Designing a minibinder against an actinomycete carrier domain

The binder covers a mostly helical face of a carrier domain-containing protein from Actinomycetes, where a hydrophobic patch is bordered by acidic side chains and a loop. All structures and binding effects described here are computed, not measured.

Target sequence: MTEASWPERFEAVLRSLIPLLPADEPLAPDLKLQQAGLDSLATVNLLIELEDTFDITFPDEMLKASTVSTPAALWATLDGLIALSGDRSGRG

Starting binder: SYHERQFKMAFRIMDQFKKEIEEPGLSPEEKKELIDQAIIFRDTQRMYFLIAKAAGLLSPGLIKDGDKHFKDFSDFLEIATYNNNN

Predicted complex (target, then binder):
Amino acid sequence: MTEASWPERFEAVLRSLIPLLPADEPLAPDLKLQQAGLDSLATVNLLIELEDTFDITFPDEMLKASTVSTPAALWATLDGLIALSGDRSGRG
Amino acid sequence: SYHERQFKMAFRIMDQFKKEIEEPGLSPEEKKELIDQAIIFRDTQRMYFLIAKAAGLLSPGLIKDGDKHFKDFSDFLEIATYNNNN
């Protein structure tokens, strides 16, 4: 199978908010999410669910269109936030 | 409530759209795309906001905040559209 650049739980959340993407189709890193059916309500719900799933808070400057443009862009932002949260707590 | 959490996130996204559209150095084509996305976002969120308000799902404070946010954002988008076309 393909090696995903993100955890399975990220993909599961994202797929739950783009139900028109067939389950057997790989989630392409450059998929244009709005063109795939991610509307503004789904966008808000996606961000909230990612905050809850990964126990992070998106700062205001990351709530921009480019952040949610593709799975790769969204994961890059999220991965960075997770690393900052873990780094602050994980030095023991 | 979850509905209030959704609209508070939506308001933060609208504020960020405003900042992004105001960013210097955007081409007119880039700015048009952002404005078009912002209009769609506002229209969708305003529709859900009106439905949630009519269903009694929002506190009076959130209703006041949302009415102001949607008005201010709509005023901003009107000016931004005009400036980008001229």

The binder meets this surface with its first two helices and serves as the initial running best. Target residues are labelled as such below; all others belong to the binder.

The first mutant is R12M/L34A. R12, in helix 1, forms a salt bridge with target D60, hydrogen-bonds to the target F58 backbone and lies against target L63. L34, in helix 2, grazes target A65. Introduced into this binder, the pair is a large setback for predicted binding. M12 reaches target D60 and L63 but makes neither polar bond, a likely cost, while A34 loses contact.

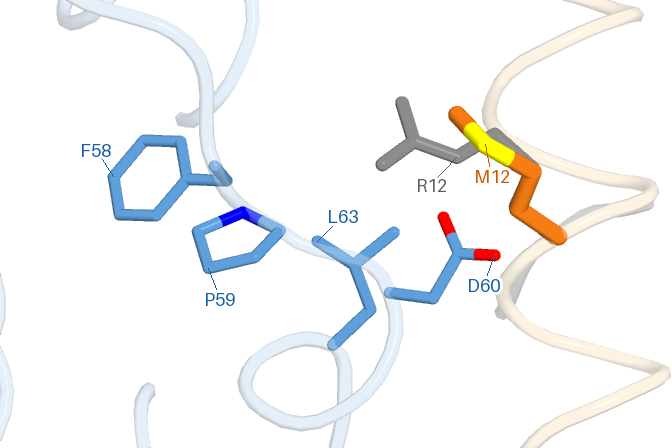
R12M beside target F58, P59, D60 and L63, with the old side chain gray, the new one orange and target residues blue. Here and below, any dashes link polar atoms that lie close in one sampled model; the text follows the consensus of the predictions, so the two can differ.

R12Q/I13K changes the same arginine and its neighbor I13, which rests on target L63. Scored against the running best, its predicted binding is far worse. No reliable pose emerges, so the new contacts are unknown. Losing the salt bridge and putting a charge beside a leucine could both contribute.

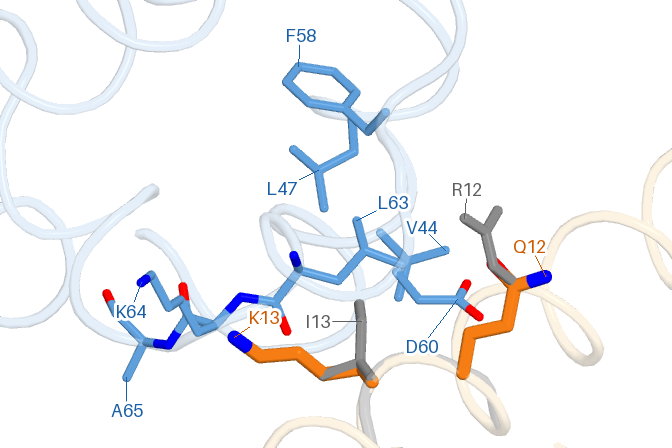
R12Q/I13K overlaid on the earlier pose, with target V44, L47, F58, D60, L63, K64 and A65.

In A10S/T44W, the original A10 brushes target V44, and T44 in helix 2 sits against target S40. The binder ends up with about the same predicted binding. S10 and W44 only graze those partners, so the extra bulk of tryptophan seems to go unused.

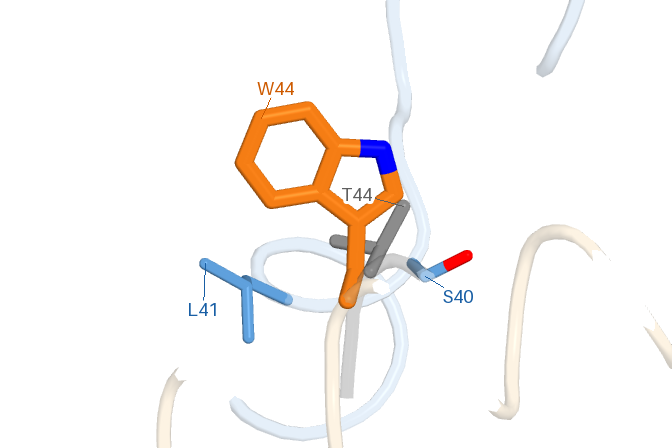
T44W near target S40 and L41.

M9W/E20D alters helix 1. M9 nestles among target V44, L47, I48 and L63, while E20 touches target K64 and hydrogen-bonds to the target A65 backbone. Together the changes are a large setback for modelled binding. W9 additionally reaches target E51 and F58, and D20 keeps only a faint contact with target K64. The rigid ring may fit the patch less well than flexible methionine, despite touching more of it.

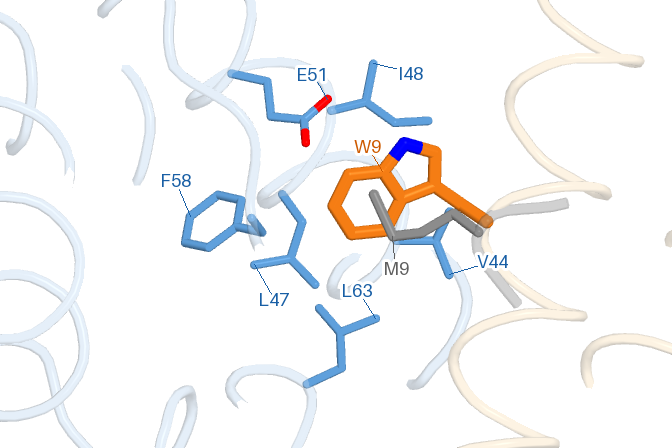
M9W among target V44, L47, I48, E51, F58 and L63.

R12M/I13V replaces the arginine that bonds to target F58 and D60 and trims the isoleucine on target L63. Its computed binding is judged far worse than that of the running best. M12 again lacks the polar bonds, and V13 scarcely reaches target L63, probably loosening the hold on this loop.

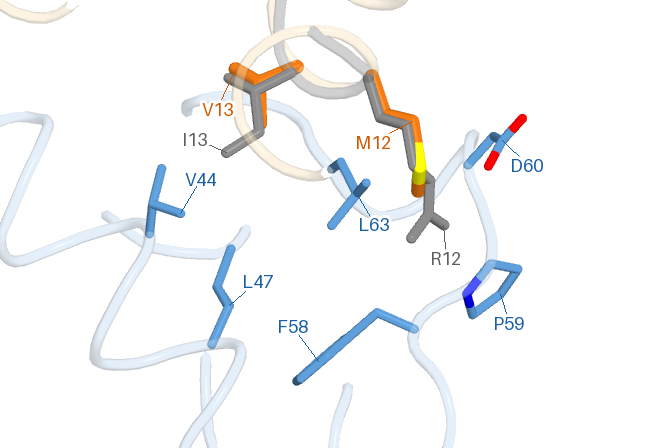
R12M/I13V with target V44, L47, F58, P59, D60 and L63.

E20G/S74D removes the side chain at target K64 and A65 and changes a helix 3 serine that has no target contact. The binder is expected to bind about as well as before. Neither new residue engages the target. E20 thus looks dispensable, which points to M9W as the likelier problem in M9W/E20D.

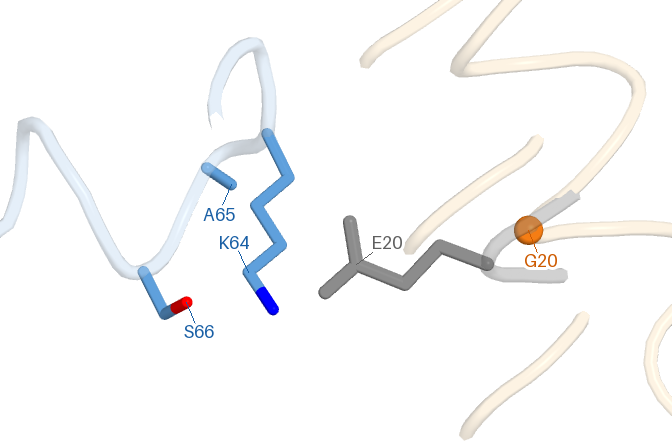
E20G near target K64, A65 and S66.

M47P/F73L changes residues in helices 2 and 3, neither in steady contact with the target. In this binder, the pair improves predicted binding and becomes the running best. The new residues also stay off the target, but elsewhere Y2 gains target I48, T44 gains target L41, and Q16 shifts from target E61 and K64 to D60. A subtle repositioning of the helices is possible, though the contacts do not settle the cause.

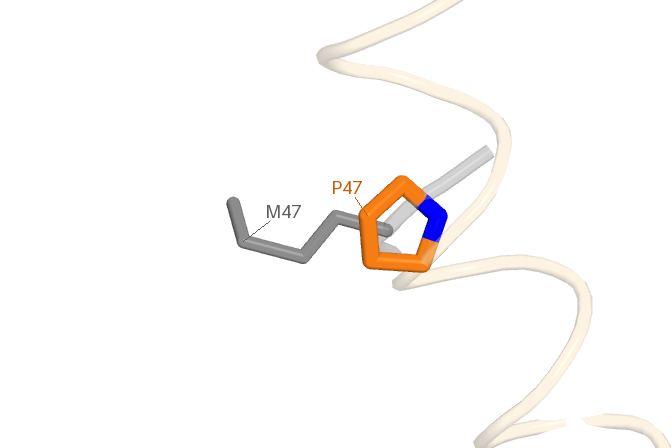
M47P, with no target residue close enough to draw.

R5K/Q16K is made on this new background. R5, in helix 1, lies against target I48 and forms salt bridges with target E51 and D52; Q16 touches target D60 and L63. Against the running best, predicted binding is worse. K5 keeps target I48 and D52 but loses the E51 bridge, while K16 meets target E61, L63 and K64. Arginine's broad charged tip may span the acidic pair better, although K16 could also be at fault.

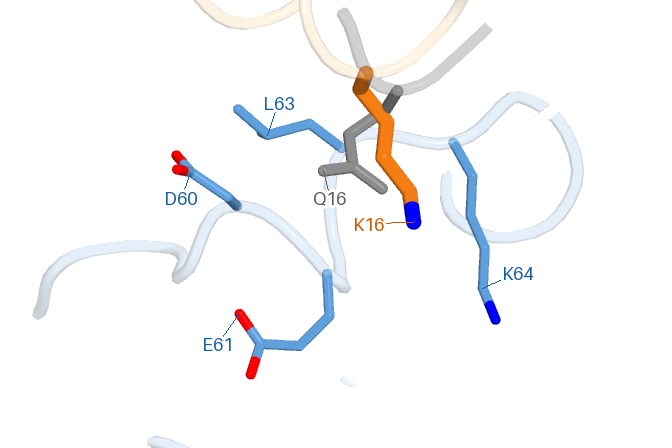
Q16K beside target D60, E61, L63 and K64.

F17L/F41L replaces F17, which has no steady target contact, and F41, whose ring in helix 2 covers target S40 and V44. The binder ends up weaker in the prediction. Leucine at position 17 stays off the target, and at position 41 it retains only target S40, suggesting that the ring's reach matters.

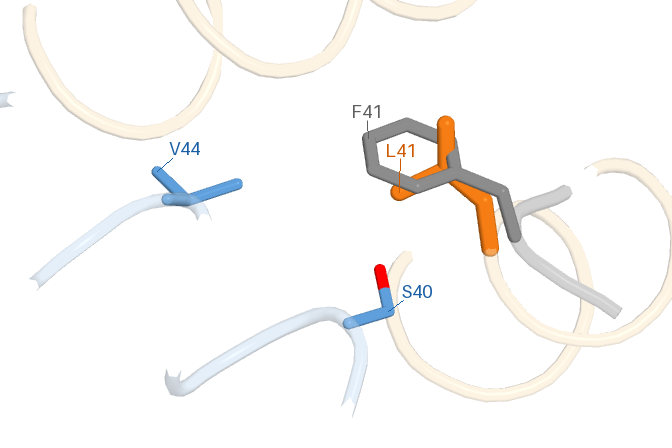
F41L beside target S40 and V44.

Q6K/Q16V changes Q6, which touches target V44 and I48 and hydrogen-bonds to target N45, along with Q16 at target D60 and L63. The combination is neutral for computed binding. K6 preserves the glutamine's contacts, hydrogen bond included, and V16 rests on target L63 and K64. Both positions appear to allow some variety.

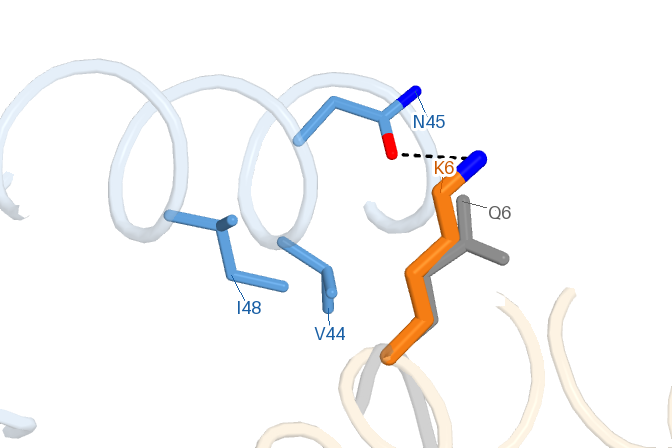
Q6K with target V44, N45 and I48.

L34F/F41Y enlarges the leucine grazing target A65 and adds a hydroxyl to the ring on target S40 and V44. Its modelled binding is judged worse than the running best's. F34 makes firmer contact with target A65, but Y41 loses target V44, perhaps because the hydroxyl displaces the ring.

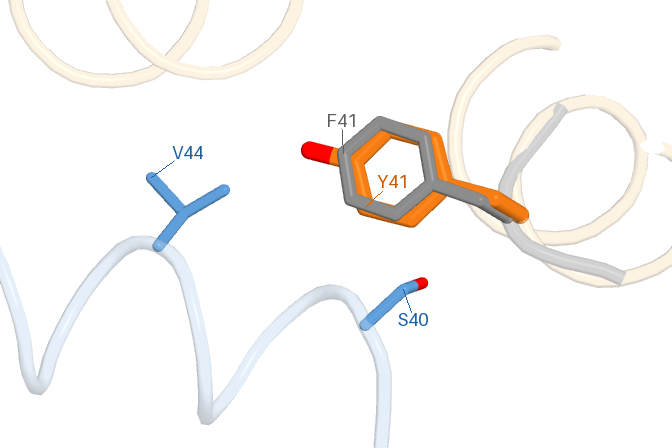
F41Y beside target S40 and V44.

R12M/F41N combines changes to the arginine at target F58, D60 and L63 and the phenylalanine at target S40 and V44. The binder is predicted to bind far worse. M12 retains only target L63 and N41 only target S40, so both helices probably lose an anchor.

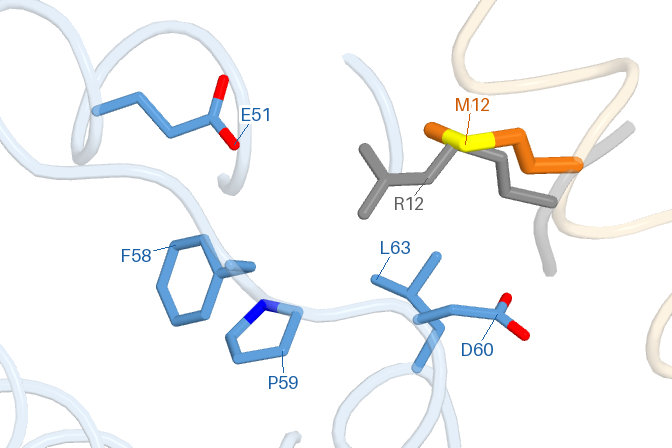
R12M with target E51, F58, P59, D60 and L63.

L34H/F41W again changes the residues at the edge of target A65 and over target S40 and V44. Introduced together, they are a setback for expected binding. H34 makes no steady contact, and Y2 loses target I48. W41 keeps target S40 and V44 and adds target T43, so reaching the valine is not enough; the ring's size or the histidine may be unfavorable.

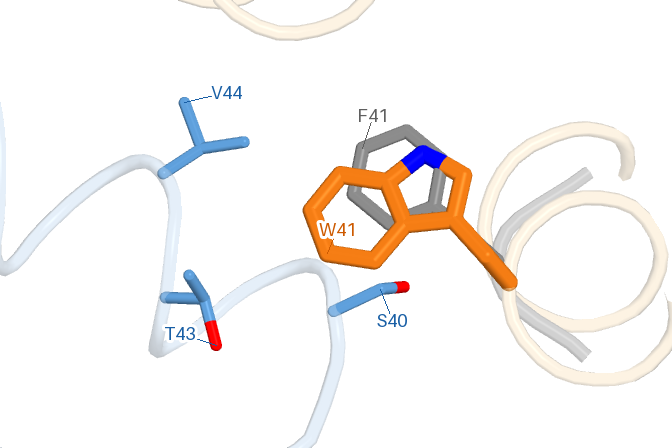
F41W with target S40, T43 and V44.

A10G/R12T alters the alanine brushing target V44 and the arginine bonded to target F58 and D60. Compared with the running best, its predicted binding is worse. G10 still grazes target V44, and T12 touches target D60 and L63 without the polar bonds. That loss is a plausible cause, and glycine may also destabilize the helix.

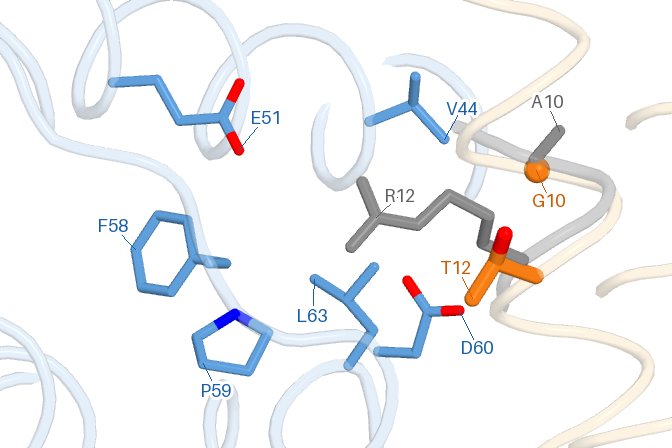
R12T/A10G with target V44, E51, F58, P59, D60 and L63.

E23K/Q45M changes E23, a loop residue without target contact, and Q45 in helix 2, which by now only skims target S40, L41 and V44. The binder ends up with better predicted binding, and both changes join the running best. M45 settles against target L41 and V44, while K23 lies near the like charge of target K64, and E20 loses its hydrogen bond. Methionine's hydrophobic contact is the likelier benefit, though neither change is tested alone.

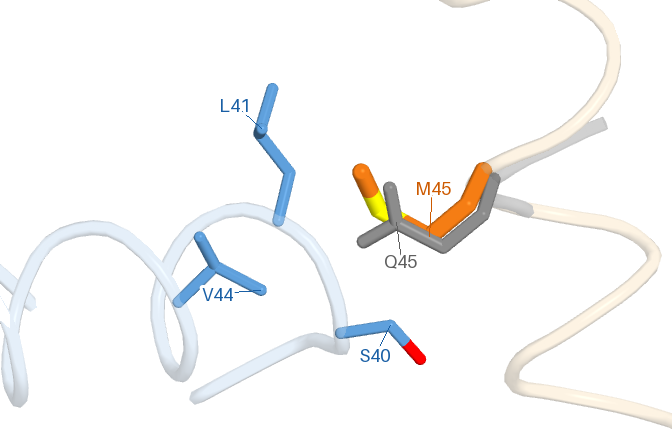
Q45M beside target S40, L41 and V44.

E20Q/F41R replaces the glutamate touching target K64 and the ring on target S40 and V44. This combination is a large setback for predicted binding. Q20 hardly reaches target K64, and R41 keeps only target S40. Since E20 seemed dispensable earlier, trading a hydrophobic ring for a charge probably does most of the harm.

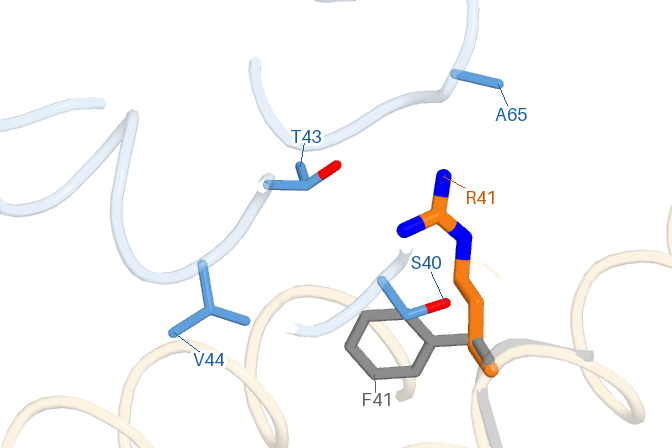
F41R near target S40, T43, V44 and A65.

The best design overall carries E23K/Q45M/M47P/F73L. It is predicted to bind far better than the start, with a confidently modelled interface.

Final binder: SYHERQFKMAFRIMDQFKKEIEKPGLSPEEKKELIDQAIIFRDTMRPYFLIAKAAGLLSPGLIKDGDKHFKDLSDFLEIATYNNNN

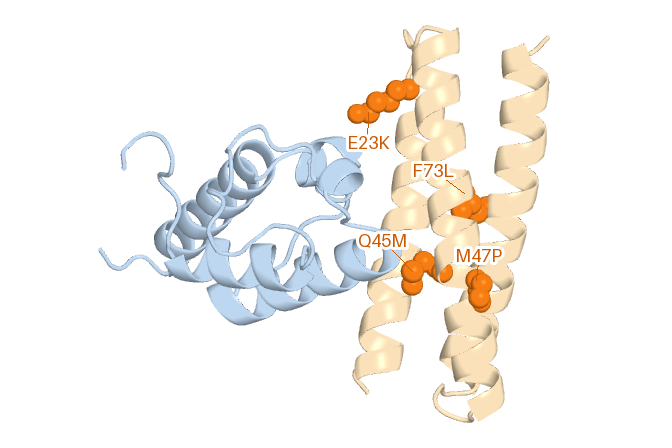
The final complex, with the target pale blue, the binder pale orange and side chains that differ from the start as orange spheres.

The predictions favor a fitted hydrophobic center: M9 among target V44, L47, I48 and L63, I13 on target L63, F41 over target S40 and V44, and M45 against target L41 and V44. At the rim they favor arginines, with R12 bonding to target D60 and the F58 backbone and R5 bridging target E51 and D52. Position 6 can offer target N45 a hydrogen bond from either glutamine or lysine, and positions 10, 16, 20 and 44 tolerate some substitution. Because all changes come in pairs, these preferences are inferences. The models argue against replacing R12 or F41, putting tryptophan at position 9, or assuming that a larger side chain with more contacts will bind better.